A tryptophan in a loop near the end of the chain marks the binding site on the target, a TubC N-terminal docking domain-containing protein from Pseudomonadaceae. The site also includes largely hydrophobic strand residues and a helix bearing both charged and aromatic side chains. The binder is a 64-residue minibinder. All structures and binding effects are computed, not measured.

Target sequence: MAAIDYLKQLGLRAQRKGSRVYVSPKARITDDVRRYVKSHRLELLAELSANDGIARKMHWQITLSGKTLCTMIGEPMTHTEALEAARFRWPDAEVQ

Starting binder sequence: SRKMEIHYLRKLMGPLRSVWPGELDLDGELYPAYNVTDEDGNKYKAMFYFDDNGKPFVAFYRIN

The predicted pose of the binder on its target:
Amino acid sequence: MAAIDYLKQLGLRAQRKGSRVYVSPKARITDDVRRYVKSHRLELLAELSANDGIARKMHWQITLSGKTLCTMIGEPMTHTEALEAARFRWPDAEVQ
Amino acid sequence: SRKMEIHYLRKLMGPLRSVWPGELDLDGELYPAYNVTDEDGNKYKAMFYFDDNGKPFVAFYRIN
Repeated sequence: MAAIDYLKQLGLRAQRKGSRVYVSPKARITDDVRRYVKSHRLELLAELSANDGIARKMHWQITLSGKTLCTMIGEPMTHTEALEAARFRWPDAEVQ
Repeated sequence: SRKMEIHYLRKLMGPLRSVWPGELDLDGELYPAYNVTDEDGNKYKAMFYFDDNGKPFVAFYRIN
């Protein structure tokens, strides 16, 4: 389950601004939500970057053999560019 | 240089509580990697790598 799905299930929306994640509506934000967002910052940034194959983003979750390996960060890239960058180091990687 | 890499990490991540040189074990092989604590207390190993053009990428492995 993606990190953003936890927030959506609680009726929350999330937005990326720079290197920070902002959650709304404020009235639904509990201490548990605050802890979750803080502990899943990089995952949320990767998930929240707009990426329809045309848009560029800086944060990419790398999976290898179906398991999350790490978050790759670099200059803004399309999905195709990020896939190439990840596969330079991990030939069988997928990116999200 | 180490100073340039630490500056780049702060550019990518924003404010950091600490950044210290260290190592990351990947399948029995040790790679240089920074010990990074972000402003929220999350801890990572940050390993630099470069493509054929010298373009830098940083792999952040969560450790807590």

Each variant is built on the best design so far, called the parent sequence, and compared with it. Replacements are always in the binder, and target residues are labelled as such.

With Glu39Asp+Asn42Ser+Phe57Glu+Tyr61Thr, predicted binding to the target gets worse. In the parent sequence, loop residue Glu39 forms a salt bridge with target Arg20, and Asn42 hydrogen-bonds to the backbone of target Lys38. On the binder's fourth strand, Phe57 lies against target Met72, Met77 and Ala85, and Tyr61 against target Leu69 and Cys70. The variant cannot be placed reliably. A carboxylate facing a nonpolar patch is a plausible liability, but its effect is not isolated.

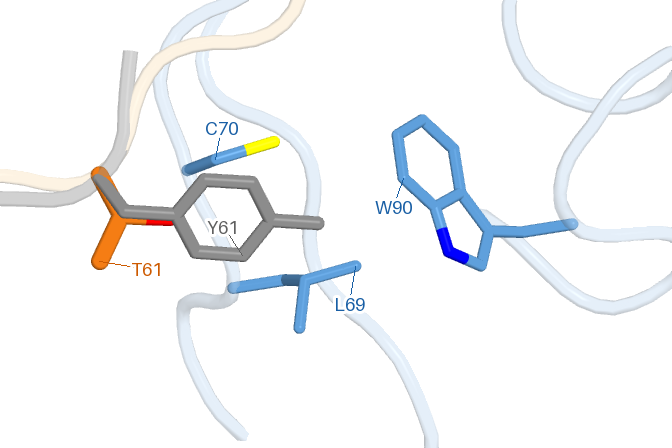
Tyr61Thr, laid onto the parent pose, is shown near target Leu69, Cys70 and Trp90, with the old side chain gray, the new one orange and target residues blue. Only one of the repeated predictions is pictured each time, with dashes for its possible hydrogen bonds; the text counts only contacts that most of the models share.

The computed verdict on Tyr44Val is weaker binding. Tyr44, on the binder's third strand, rests on target Leu42. Valine may be too short to reach that leucine, although no dependable model of the complex is available to confirm this.

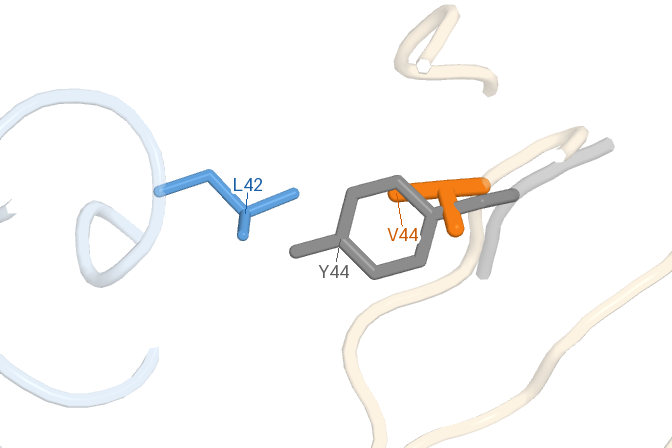
Tyr44Val is shown beside target Leu42.

The Arg62Lys variant is predicted to bind much like the parent sequence, which is retained. At this fourth-strand position, lysine keeps the positive charge and the hydrogen bond to the backbone of target Ser39. It gives up arginine's packing against that serine, apparently at little cost.

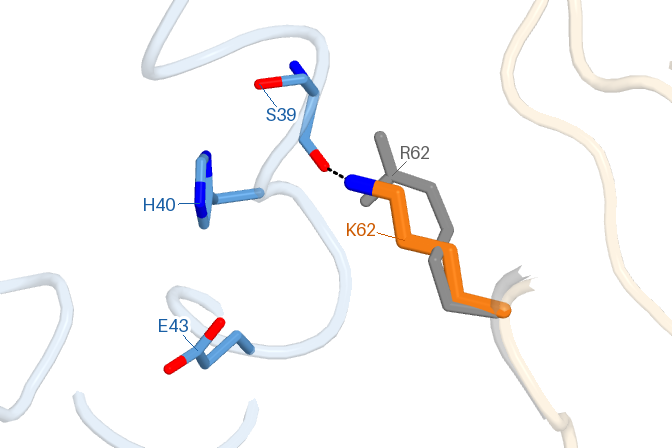
Arg62Lys is shown with target Ser39, His40 and Glu43.

For the Leu12Val variant, modelled binding is on par with that of the parent sequence. Either side chain reaches target Ile73 from the binder's first helix, suggesting that a smaller hydrophobic residue suffices. Binder Arg62 stops packing against target Ser39, and the replacement is not kept.

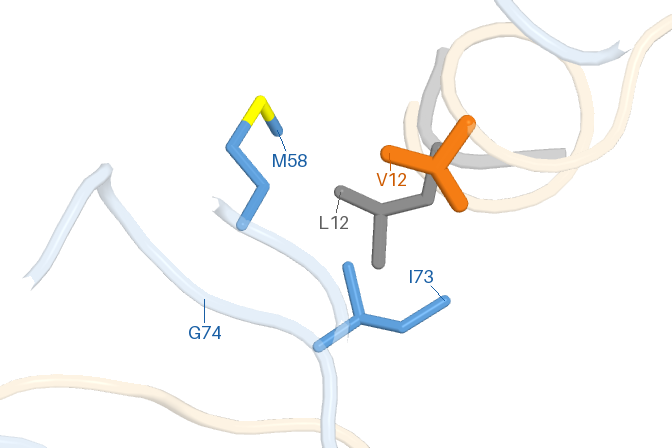
Leu12Val is shown with target Met58, Ile73 and Gly74.

Tyr49Phe+Val58Tyr+Phe60Tyr+Arg62Gly seems to diminish predicted affinity. In the parent sequence, Val58 and Phe60 form backbone hydrogen bonds with target Ile73 and Thr71, pairing strand with strand, while Tyr49 hydrogen-bonds to the backbone of target Ala85. The variant removes the Tyr49 hydroxyl and the Arg62 side chain, and yields no trustworthy pose. Added bulk or a flexible glycine could disturb the pairing strand, but no single replacement can be blamed.

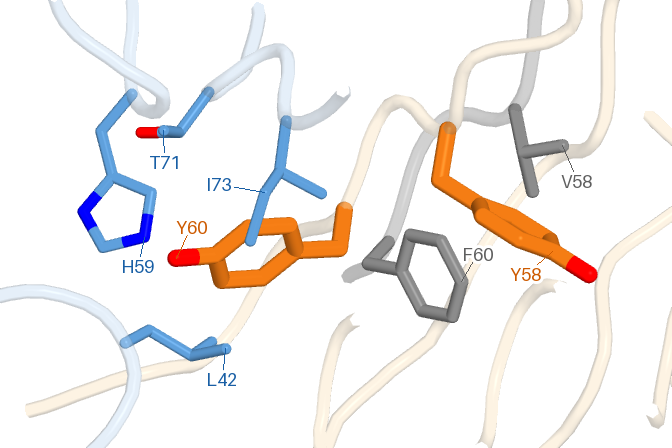
Phe60Tyr and Val58Tyr are shown with target Leu42, His59, Thr71 and Ile73.

Grafting Lys55Leu onto the parent sequence is expected to loosen its grip on the target. Lys55, on the fourth strand, lies against target Glu75. The variant's placement is uncertain, but leucine presumably suits this acidic neighbour less well than a positively charged side chain does.

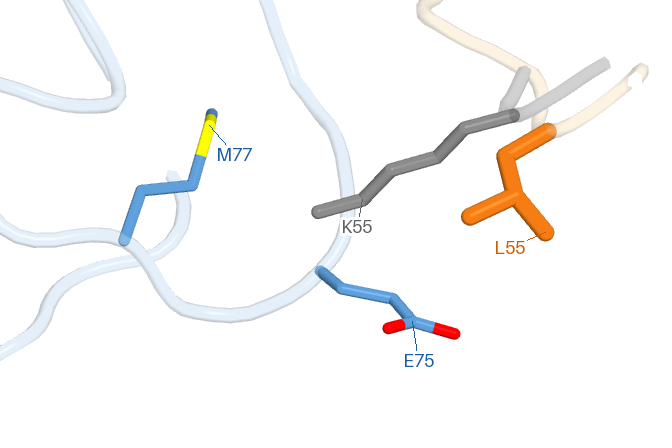
Lys55Leu, laid onto the parent pose, is shown with target Glu75 and Met77.

When it comes to Asp52Lys, predicted binding gets far better. In this binder loop, aspartate contacts only target Phe88. Lysine keeps that contact, reaches target Glu84 and forms a salt bridge with it, so the charge reversal probably turns a repulsion into an attraction. Elsewhere, binder Asp51 meets target Ala85, Phe57 trades target Met77 for target Trp90, and Lys55 leaves target Glu75. This variant becomes the parent sequence.

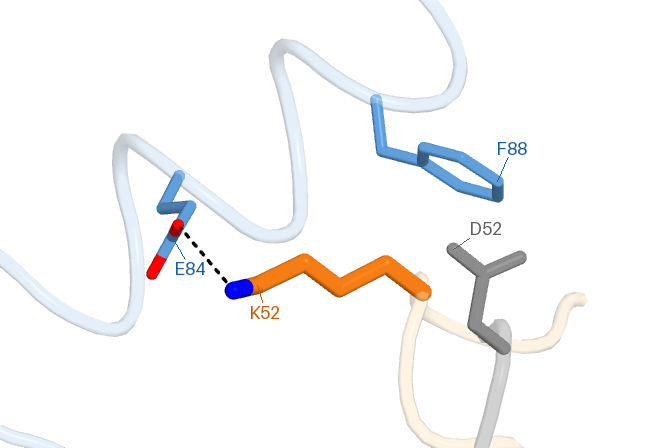
Asp52Lys is shown with target Glu84 and Phe88.

The computed verdict on Lys52Val is much weaker binding. Valine still touches target Phe88 but cannot pair with target Glu84. Binder Met13 also loses its backbone hydrogen bond to target Arg41, and Phe57 its contact with target Trp90. Since aspartate, lysine and valine all meet target Phe88, the salt bridge is the likely source of lysine's advantage. Lys52 stays.

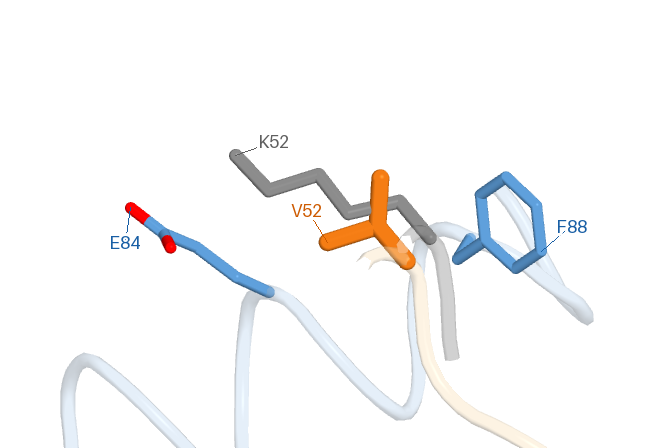
Lys52Val is shown with target Glu84 and Phe88.

The Phe60Ala variant is predicted to be a stronger binder than the parent sequence. Alanine retains the backbone hydrogen bond with target Thr71 but loses the ring's contacts with target Leu42 and Ile73, and the binder shifts. Met13 leaves target Arg41 and Leu42 to take over from Leu12 on target Ile73, while Lys55 gains a salt bridge with target Glu75. Removing the ring may let the binder settle more favorably, and Ala60 is carried forward.

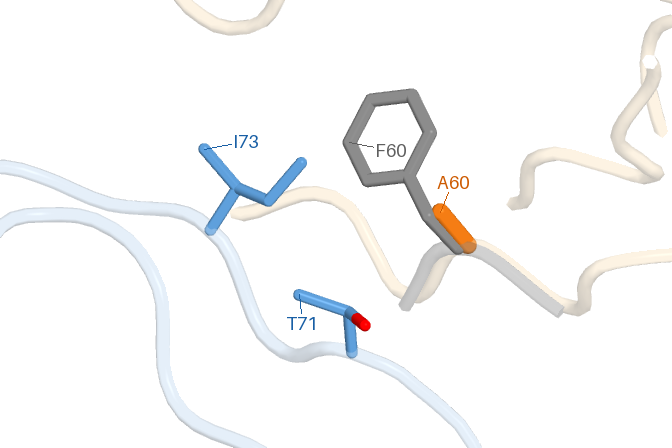
Phe60Ala is shown with target Thr71 and Ile73, the old binder laid onto the new pose.

For Phe48Val+Tyr49Phe+Phe57Leu+Tyr61Val, modelled binding is stronger than that of the parent sequence. On the third strand, position 48 has no persistent target contact either way, whereas Phe49 adds target Met72 and Trp90 to the tyrosine's contact with target Arg89. The smaller Leu57 and Val61 keep only target Met72 and Cys70, respectively. Elsewhere, binder Leu26 gains target Leu69 and Trp90, and Asp27 gains target Leu64, while Lys55 and Ala59 lose some packing.

Trimming the aromatics may let more of the binder's sheet meet this hydrophobic surface, though the credit belongs to the set, which is carried forward whole. Tyr49Phe also appears in an earlier, less favorable combination, so its own contribution is unresolved.

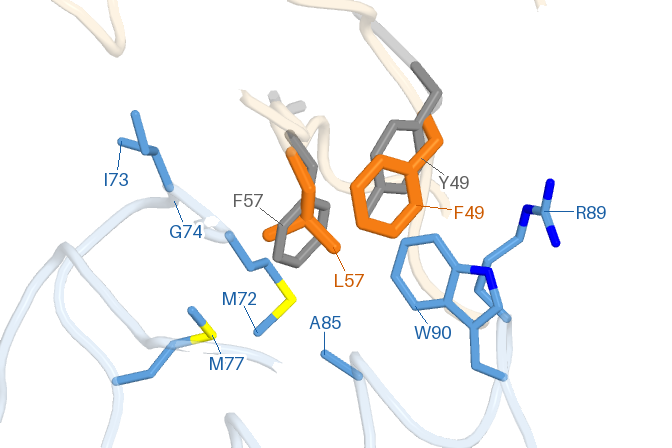
Phe57Leu and Tyr49Phe are shown with target Met72, Ala85, Arg89, Trp90 and nearby residues.

Ala59Leu seems to leave predicted affinity intact. Leucine keeps alanine's contact with target Cys70 and extends from the fourth strand to target Met72 and Trp90. Binder Phe49 loses those same partners and meets target Phe88, so the packing may simply be redistributed. A new salt bridge between binder Glu29 and target Arg89 brings no evident net gain, and Ala59 stays.

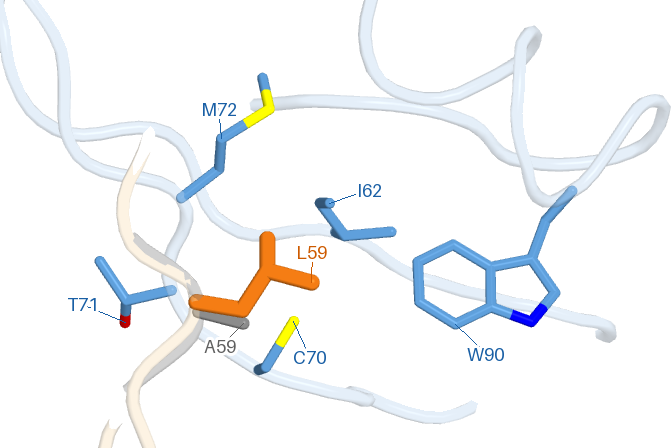
Ala59Leu is shown with target Ile62, Cys70, Thr71, Met72 and Trp90.

Grafting Lys11Arg+Leu12His+Leu26Lys+Leu57Val onto the parent sequence greatly loosens its predicted grip. In the first helix, Arg11 gains a salt bridge with target Glu75 and His12 adds target Ile73, while on the fourth strand Val57 keeps target Met72. However, Lys26 on the first strand only grazes target Leu69, where leucine engages both it and target Trp90. Binder Met13, Asp27 and Ala59 also lose their packing. A charge on this hydrophobic patch is a reasonable suspect, though it is not tested alone.

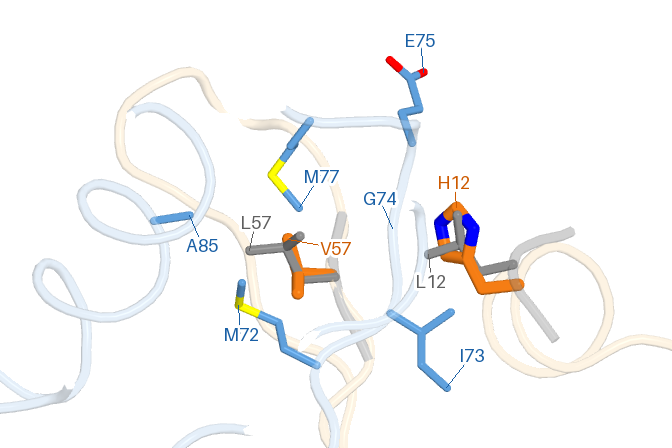
Leu12His and Leu57Val are shown with target Met72, Ile73, Gly74 and nearby residues.

With Val58Ile, predicted binding stays about where it was. The backbone hydrogen bond with target Ile73 persists although packing against that residue is lost, suggesting that the main chain matters most here. Val58 is retained.

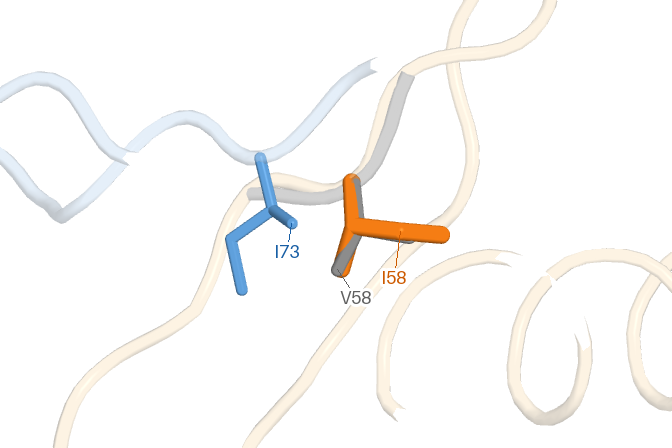
Val58Ile is shown beside target Ile73.

The computed verdict on Lys11Tyr is steady binding. From the first helix, lysine merely brushes target Glu75, whereas tyrosine hydrogen-bonds to it and rests on target Leu42. The contacts do not explain why no gain follows, and the parent sequence stands.

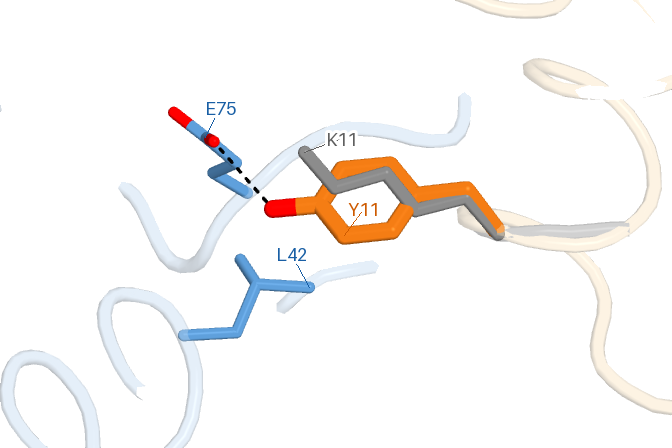
Lys11Tyr is shown with target Leu42 and Glu75, the old binder laid onto the new pose.

The Lys11Ser+Val58Tyr+Ala60Arg+Val61Ile variant is predicted to be a far weaker binder than the parent sequence. Ser11 makes no lasting target contact, Tyr58 and Arg60 preserve the strand pairing and both lie against target Ile73, and Ile61 keeps target Cys70. The main losses fall elsewhere: binder Leu12, Met13 and Leu57 part from target Gly74, Ile73 and Met72, respectively. Bulkier side chains on the pairing strand may crowd out these contacts, although the replacements cannot be separated.

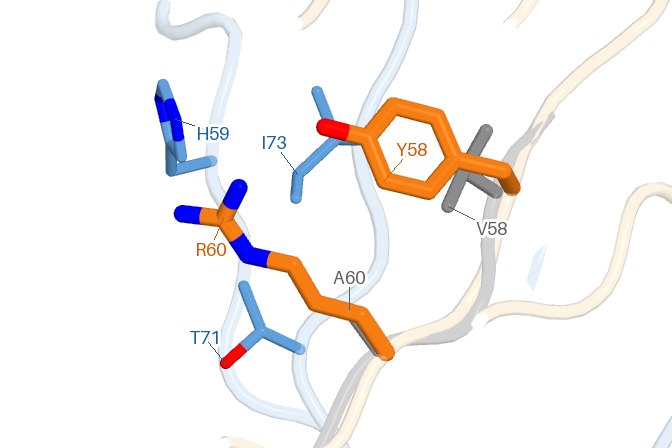
Val58Tyr and Ala60Arg are shown with target His59, Thr71 and Ile73.

For Asp27Ile+Phe50Ile+Asp51Trp+Val58Ile, modelled binding is weaker than that of the parent sequence. Loop residue Ile27 keeps target Leu64, and Ile58 behaves as it does alone. On the third strand, Ile50 engages target Phe88 more fully than phenylalanine does, while Trp51 loses aspartate's glancing contacts with target Ala85 and Phe88. Binder Lys52 no longer rests on target Phe88, which may account for the decline. Because Val58Ile alone is about neutral, the other replacements are the likelier cause.

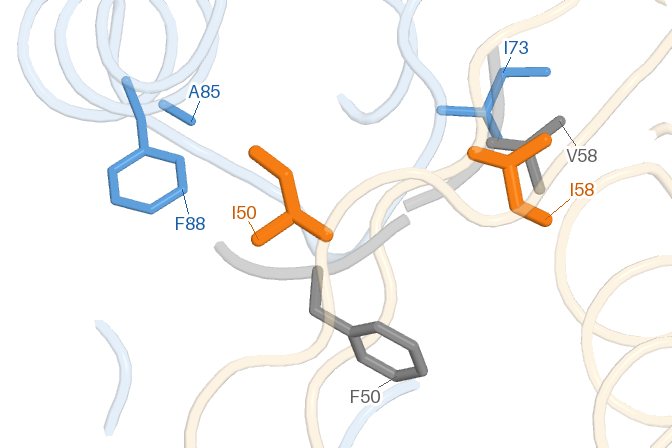
Val58Ile and Phe50Ile are shown with target Ile73, Ala85 and Phe88, the old binder laid onto the new pose.

The best design overall carries Phe48Val+Tyr49Phe+Asp52Lys+Phe57Leu+Phe60Ala+Tyr61Val. It is predicted to bind far better than the starting sequence, with a confidently modelled interface.

Final binder sequence: SRKMEIHYLRKLMGPLRSVWPGELDLDGELYPAYNVTDEDGNKYKAMVFFDKNGKPLVAAVRIN

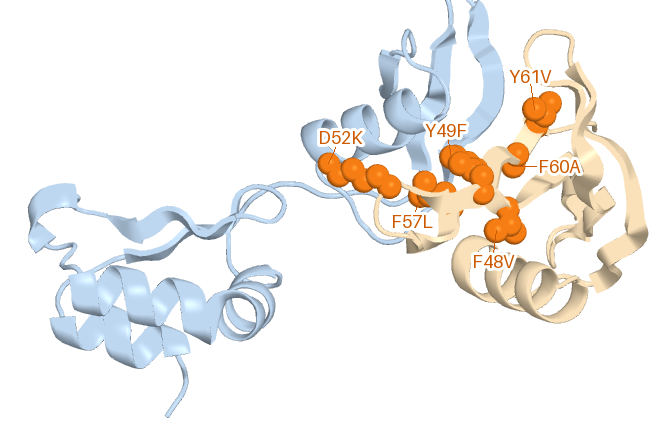
The final complex is shown with the target pale blue, the binder pale orange and the side chains that differ from the start as orange spheres.

The predictions favor a binder that pairs its backbone at positions 58 and 60 with target Ile73 and Thr71 and keeps that strand's side chains modest: valine or isoleucine at 58, alanine or leucine at 59, and alanine at 60. The clearest side-chain preference is for lysine at 52, which pairs with target Glu84 and lies against target Phe88. Hydrophobic residues carry most of the remainder, with Phe49 and Leu57 on target Met72, Leu26 and Phe49 on target Trp90, Ala59 and Val61 on target Cys70, and Met13 on target Ile73.

Single replacements argue against aspartate or valine at 52 and phenylalanine at 60, and, in the starting design, against valine at 44 and leucine at 55. Less certainly, since the evidence comes from combinations, the predictions disfavor charges at 26 or 57 and bulky residues such as tyrosine at 58 or arginine at 60.